Fitting an antibody to a 2Fe-2S ferredoxin domain

Let's begin with a leucine. It sits beside a cysteine in a loop of our target, a 2Fe-2S ferredoxin-type domain-containing protein from Bacteriovoracales, and both chains of an antibody Fv gather around it.

Here is the target: MHRVSLIGNDEQVTEFTIEEGQTIFDAIQDQGLTLPHGCLSGSCGSCRIQIIEGSCNLQKPGIIEENTIEAIAPEHTEVAEGNIRLACRAKVTGDIKISILK

And here is the starting antibody: VH: EVQLLESGGGLVQPGGSLRLSCAASGFTFSDDEMSWVRQAPGKGLEWVSSIDPEGDDTYYADSVKGRFTISRDNSKNTLYLQMNSLRAEDTAVYYCARWYSDPSKDYYGMDVWGQGTTVTVSS VL: QAVLTQPASLSASPGASASLTCTLRSGINVGNFDIYWYQQKPGSPPQYLLRYTFFNEKQQGSGVPSRFSGSKDASANAGILLISGLQSEDEADYYCMILHKSTYVFGGGTKLTVL

The predicted pose of the binder on its target:
Amino acid sequence: MHRVSLIGNDEQVTEFTIEEGQTIFDAIQDQGLTLPHGCLSGSCGSCRIQIIEGSCNLQKPGIIEENTIEAIAPEHTEVAEGNIRLACRAKVTGDIKISILK
Amino acid sequence: EVQLLESGGGLVQPGGSLRLSCAASGFTFSDDEMSWVRQAPGKGLEWVSSIDPEGDDTYYADSVKGRFTISRDNSKNTLYLQMNSLRAEDTAVYYCARWYSDPSKDYYGMDVWGQGTTVTVSS
Amino acid sequence: QAVLTQPASLSASPGASASLTCTLRSGINVGNFDIYWYQQKPGSPPQYLLRYTFFNEKQQGSGVPSRFSGSKDASANAGILLISGLQSEDEADYYCMILHKSTYVFGGGTKLTVL
């Protein structure tokens, strides 16, 4: 069990727990919250998030996620590539703070 | 030119089996997610199954789960659908479709479809 | 209760605009979904038109004319495919699609007639 802090557009923080092995998308959906999810595999990049704190507290991205991150990173130069993840694929190993990446 | 060609359709009795194939050419098959979509005579489109580029994850519509198995052989550029325990409601044209992805341009969709192969399940 | 509902048919004149709706059932919100649109002409496989994203941006399929566009109507809980400057070749069946509960779901399709 780990803690997730989700930062909204109005700087409001929603905190909830996530189990190891659960994706960030599933944990957000369990809160009744909204997150983009346009594809099954993570190839579309719709579920992109920024890791604000705790970037070392995630399992390494798989090849599909990594390739998608590399493709979208140039559109988000304000965020280091290592801090971009896909919520539909990402699983945590510790506490994190995140926001949705437009 | 990007092309998909389905084969293996035919007439089969209820409870029977068929194996559909989809031959891909003109693109790097192993890069792309693939799907099967069917269309019953005079009806709309129904998604059947999808498989990720490496074949590690597979997804199924509830109506076919447990009866159909999607697979791919990236060395042969071929997608498969093994259909078991066929029912009359499985009667349809079966299309294979490729998902093309360019997340840097926010491009994602089933952009190439085959011509389809017809499966008829009838006594 | 179908996840997506489309009117069975729609007619419009050449040069006019057609607005094709894709209504999500109650309990799910159109604002939470990417909406995919496909065109199918008789005897042919479907062709991808566009995706209208969660972020309310249009991603046009390759070679699809700019007169095809997408939107959402939050009050009607519907995705919208707008076809402006209708041409005779736009006469086709149109399908919307979303990803819902880890499955792709198509609408029932709308037959557009250009008269």

Every structure and outcome here is a computed prediction, untested by experiment. Numbering runs sequentially along each chain.

Our leucine, target Leu40, meets heavy-chain Trp47 and Tyr59 and light-chain Leu99 and Tyr104. Nearby, CDR-H2 approaches target Ile64 and Arg89, CDR-H3 covers target Ser43 and Cys44, and CDR-L2 rests on target Pro36. This design is our first baseline, and any variant that improves on the baseline replaces it.

We start with heavy-chain Glu54Asp + light-chain Phe55Tyr, and predicted affinity increases. The shortened CDR-H2 acid grazes target Ile64 instead of Ile63, while the CDR-L2 ring, now bearing a hydroxyl, stays against target Pro36 and Lys102. These small shifts don't explain the gain, but both substitutions enter the baseline.

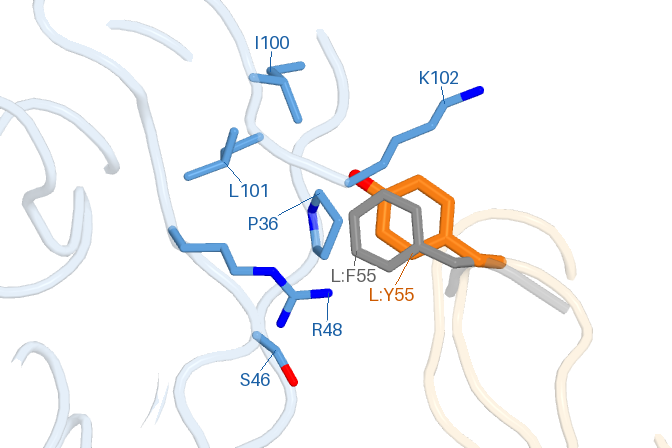
Light-chain Phe55Tyr, with the old side chain gray, the new one orange, and target residues including Pro36 and Lys102 blue. Dashes in these pictures mark polar contacts in a single prediction; a bond that most other predictions lack is treated as absent in the text.

Next, heavy-chain Asp52Phe is predicted to be deleterious. The small CDR-H2 aspartate fits against target Ser41 and Ile64, and a bulky ring may lack room there. That is an inference, since the model cannot place this variant reliably.

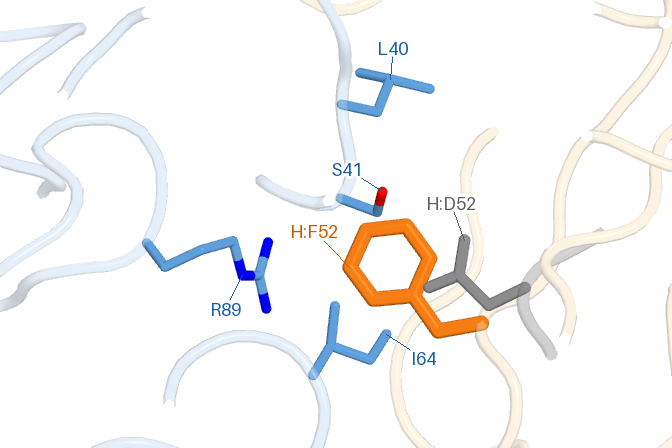
Heavy-chain Asp52Phe near target Ser41, Ile64 and Arg89.

With heavy-chain Ser50Trp + Tyr108Asn, predicted binding is much weaker. Ser50 skims target Leu40, and Tyr108 in CDR-H3 lies over target Cys39 and Cys44. No dependable structure emerges, so crowding the leucine and uncovering the cysteines both remain possible causes.

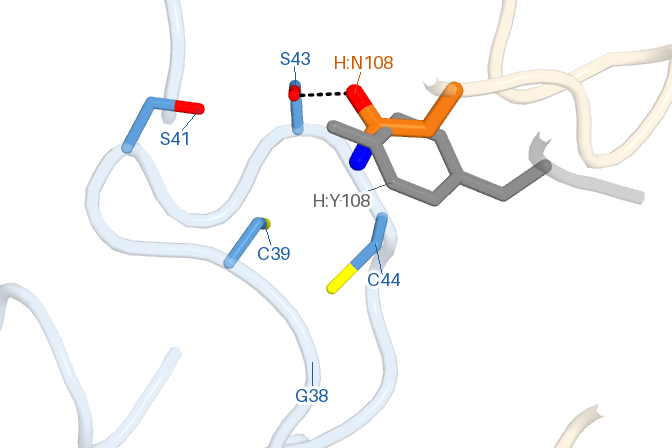
Heavy-chain Tyr108Asn near target Cys39 and Cys44.

Heavy-chain Pro103Val + light-chain Asn32Phe is computed to be strongly unfavorable. In the baseline, the CDR-H3 proline leans on target Thr68, Ala71 and Ile72, and the CDR-L1 asparagine meets target Thr34. The new arrangement is too uncertain to tell us which change matters.

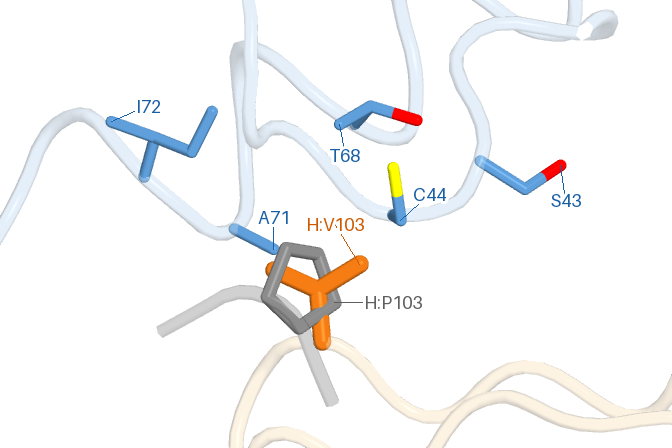
Heavy-chain Pro103Val near target Thr68, Ala71 and Ile72.

Now take heavy-chain Glu33Leu + light-chain Tyr104Ile, which is far less likely to bind, by the model. Glu33 in CDR-H1 hydrogen-bonds to target Ser41, and Tyr104 in CDR-L3 to the backbone of target Leu40. We have no trustworthy pose, but neither hydrocarbon replacement can make those bonds, which plausibly contributes.

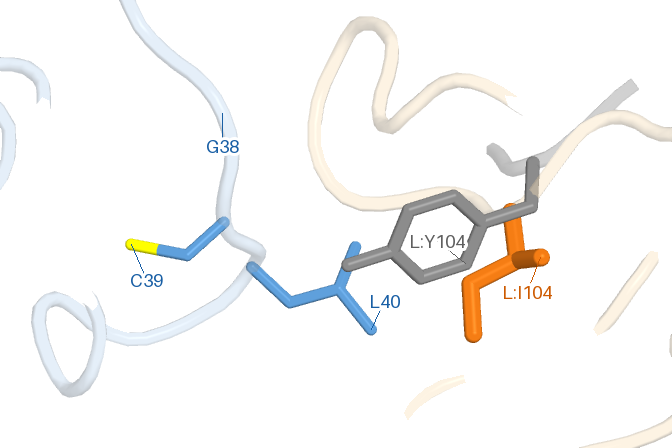
Light-chain Tyr104Ile near target Cys39 and Leu40.

For heavy-chain Asp54Glu + light-chain Tyr104Phe, predicted affinity decreases. Phenylalanine still touches target Leu40 but, lacking the hydroxyl, loses the backbone hydrogen bond. The restored glutamate shifts from target Ile64 to Ile63, and heavy-chain Pro103 leaves target Ile72. The missing bond is a reasonable suspect, though it isn't tested alone.

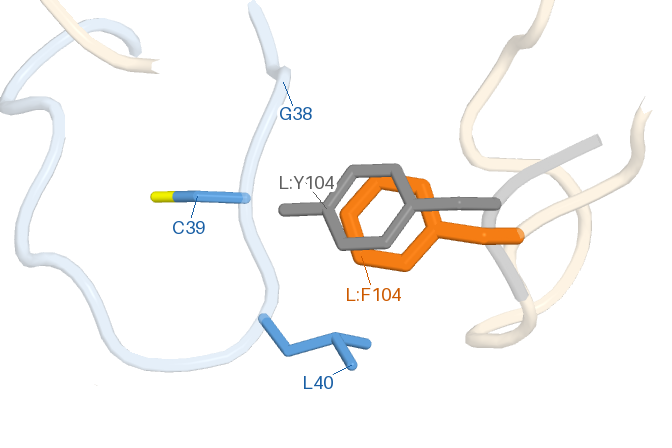
Light-chain Tyr104Phe beside target Gly38, Cys39 and Leu40.

Heavy-chain Pro103Val + light-chain Tyr55Phe + Tyr104Phe is predicted to be deleterious. It replaces the proline facing target Ala71 and Ile72 and strips two hydroxyls, including the one bonded to target Leu40. The model settles on no clear complex, so we can only note that Tyr104Phe again accompanies a loss.

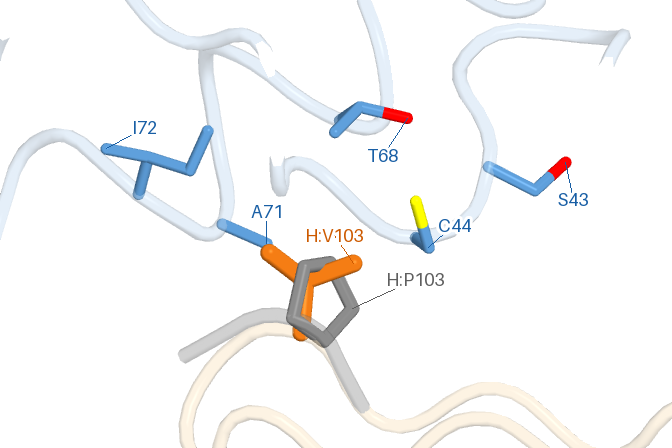
Heavy-chain Pro103Val with target Ser43, Cys44, Ala71 and Ile72.

What about light-chain Tyr55Trp? Predicted binding is stronger. Tryptophan keeps the contacts with target Pro36 and Lys102 and also reaches Ile100 on a target strand, so its larger ring probably buries more nonpolar surface. Here a single substitution earns the credit, and it joins the baseline.

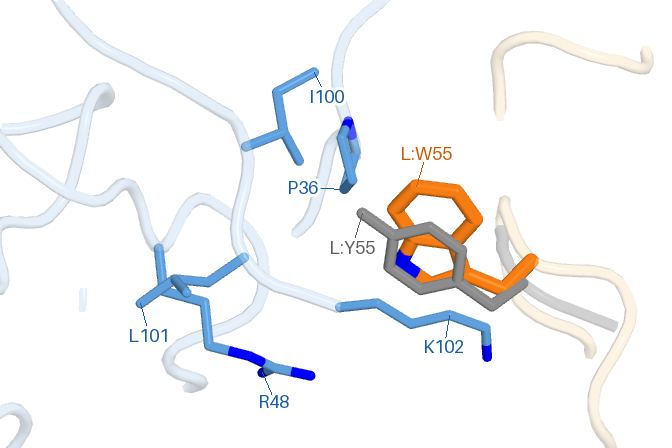
Light-chain Tyr55Trp near target Pro36, Ile100 and Lys102.

Heavy-chain Ser101Val + light-chain Trp55Tyr sharply decreases predicted affinity. The smaller ring gives up target Ile100. In CDR-H3, valine stays against target Ser43 but loses serine's hydrogen bond to that residue's backbone, and a salt bridge from heavy-chain Asp106 to target Arg48 disappears. Any of these losses could contribute.

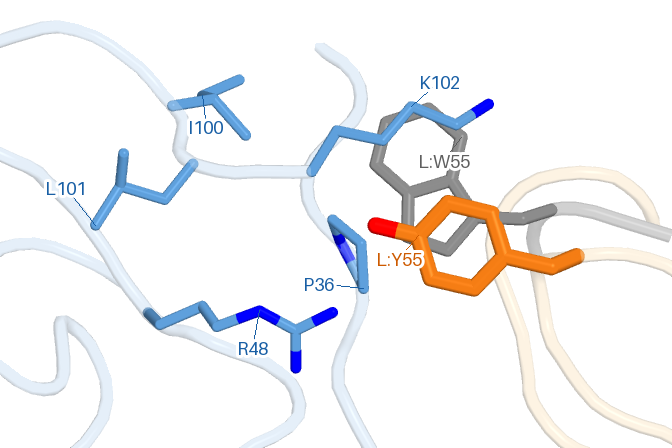
Light-chain Trp55Tyr near target Pro36, Arg48 and Ile100.

Heavy-chain Ser101Val + Pro103Val + light-chain Thr53Asp is computed to be favorable, and all three enter the baseline. Val101 again forgoes the hydrogen bond, but now touches target Cys44 as well as Ser43. Val103 keeps target Ala71 and Ile72 while releasing Thr68, and light-chain position 53 makes no lasting contact before or after.

The neighbors adjust too. Heavy-chain Glu33 gains a bond to the backbone of target Ser41, and heavy-chain Tyr108 trades target Cys39 for Gly38. The bridge to target Arg48 is lost, as is heavy-chain Tyr59's bond to target Leu40. Notice that both valines have appeared in losing variants, so their value may depend on their company.

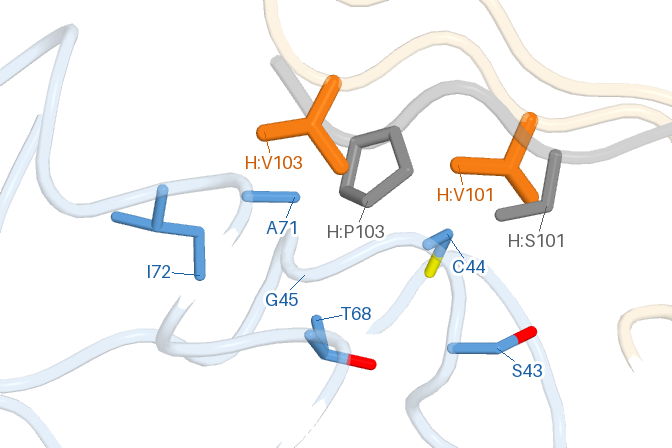
Heavy-chain Ser101Val + Pro103Val near target Ser43, Cys44, Ala71 and Ile72.

Heavy-chain Val103Lys + Ser104His + light-chain Ser102Ala is much less likely to bind, by the model. Beforehand, Val103 and Ser104 lie along the target helix carrying Ala71, Ile72 and Glu75, and Ser102 just brushes target Leu40. A long, charged lysine may suit the helix's nonpolar patch poorly, though there is no reliable structure to check.

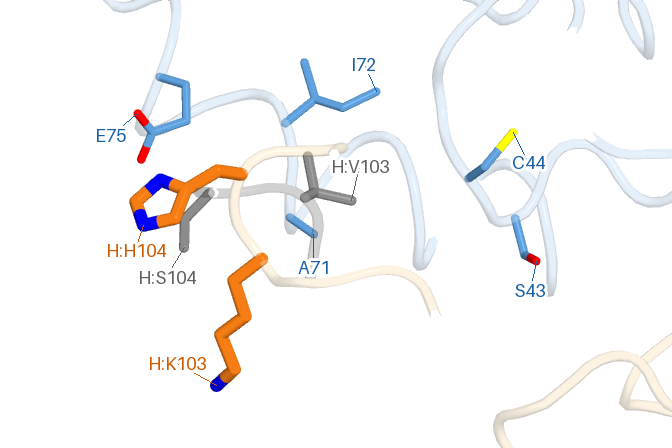
Heavy-chain Val103Lys + Ser104His, overlaid on the baseline's pose, near target Ala71, Ile72 and Glu75.

With light-chain Thr103Val, predicted binding is weaker. Exchanging a hydroxyl for a methyl removes a glancing CDR-L3 contact with target Leu40, and heavy-chain Asp52 slips off target Ile64. The contacts offer little explanation, and the effect may be indirect.

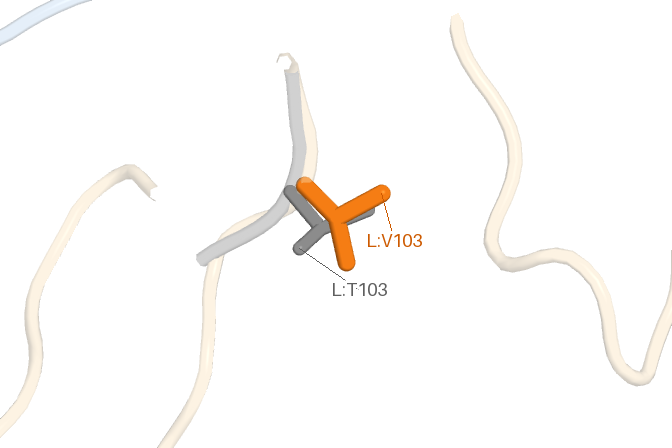
Light-chain Thr103Val, with no target residue near enough to draw.

Heavy-chain Asp52Tyr + Val101Met is predicted to be highly deleterious. In this baseline, Asp52 forms a salt bridge with target Arg89, and Val101 nestles against target Ser43 and Cys44. The variant's placement is uncertain, but added bulk and a lost charge are plausible causes.

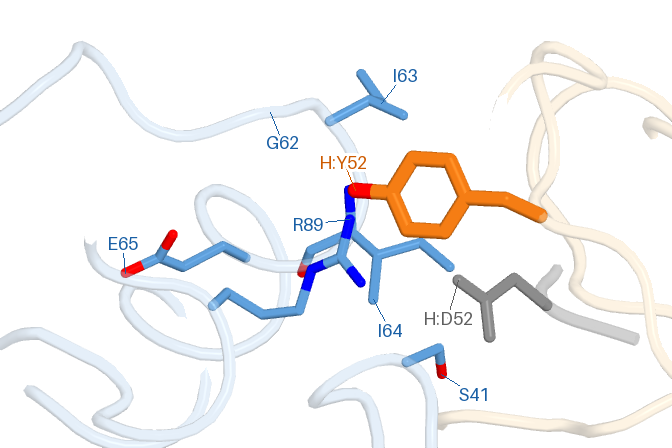
Heavy-chain Asp52Tyr near target Ser41, Ile64 and Arg89.

Moving to heavy-chain Asp52Ser + Tyr108Gln, predicted affinity decreases. Serine loses the bridge to target Arg89 and scarcely reaches Ser41 and Ile64. Glutamine keeps target Cys44 and hydrogen-bonds to Ser46, but leaves Gly38, whose backbone also loses its bond from light-chain Tyr36. New contacts elsewhere, with target His37 and Leu40, apparently don't compensate.

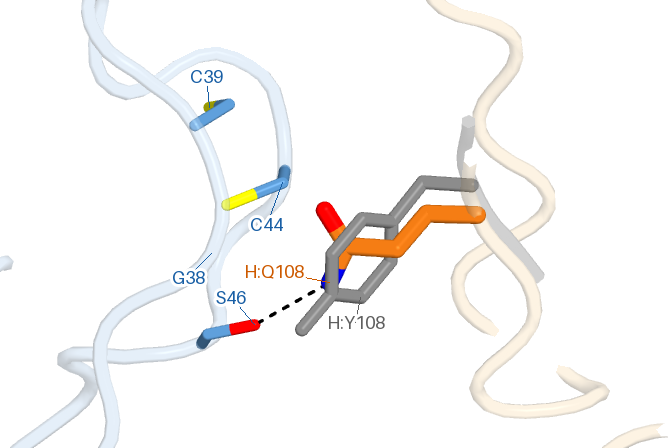
Heavy-chain Tyr108Gln near target Gly38, Cys44 and Ser46.

Heavy-chain Tyr108His + light-chain Tyr104Leu is computed to be unfavorable. Histidine behaves much like glutamine, bonding to target Ser46 while leaving Gly38, and light-chain Tyr36 again loses its bond. Leucine still touches target Leu40, but without the backbone bond or the contact with Cys39. Smaller residues seem to do only part of these tyrosines' work.

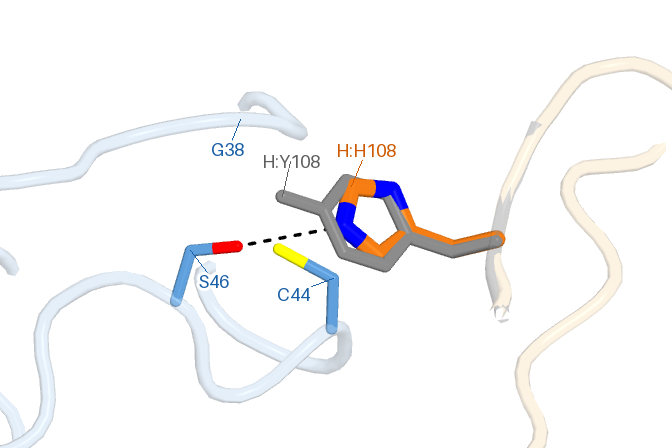
Heavy-chain Tyr108His beside target Gly38, Cys44 and Ser46.

The best design overall therefore carries heavy-chain Glu54Asp + Ser101Val + Pro103Val and light-chain Thr53Asp + Phe55Trp. Its predicted binding is much stronger than the starting antibody's, with moderate confidence in the modelled interface.

Here is its sequence: VH: EVQLLESGGGLVQPGGSLRLSCAASGFTFSDDEMSWVRQAPGKGLEWVSSIDPDGDDTYYADSVKGRFTISRDNSKNTLYLQMNSLRAEDTAVYYCARWYVDVSKDYYGMDVWGQGTTVTVSS VL: QAVLTQPASLSASPGASASLTCTLRSGINVGNFDIYWYQQKPGSPPQYLLRYDFWNEKQQGSGVPSRFSGSKDASANAGILLISGLQSEDEADYYCMILHKSTYVFGGGTKLTVL

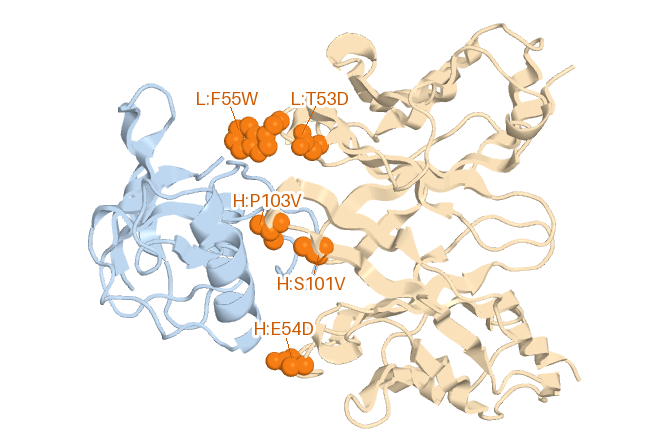
The final complex, with the target pale blue, the antibody pale orange, and side chains that differ from the start as orange spheres.

So what does this target want? At its central loop, the predictions favor packing combined with hydrogen bonds: light-chain Tyr104 on target Leu40, light-chain Tyr36 on target Gly38, and heavy-chain Glu33 on target Ser41, with heavy-chain Tyr108 covering target Cys44. The clearest single gain comes from tryptophan at light-chain 55, spanning target Pro36, Ile100 and Lys102. The predictions also favor a small acid at heavy-chain 52, facing target Arg89, and compact valines at heavy-chain 101 and 103, at least together and alongside light-chain Asp53.

They disfavor an aromatic ring at heavy-chain 52 and valine at light-chain 103. They also argue against lysine at heavy-chain 103 and against replacing heavy-chain Glu33, heavy-chain Tyr108 or light-chain Tyr104, though that evidence comes only from combined substitutions.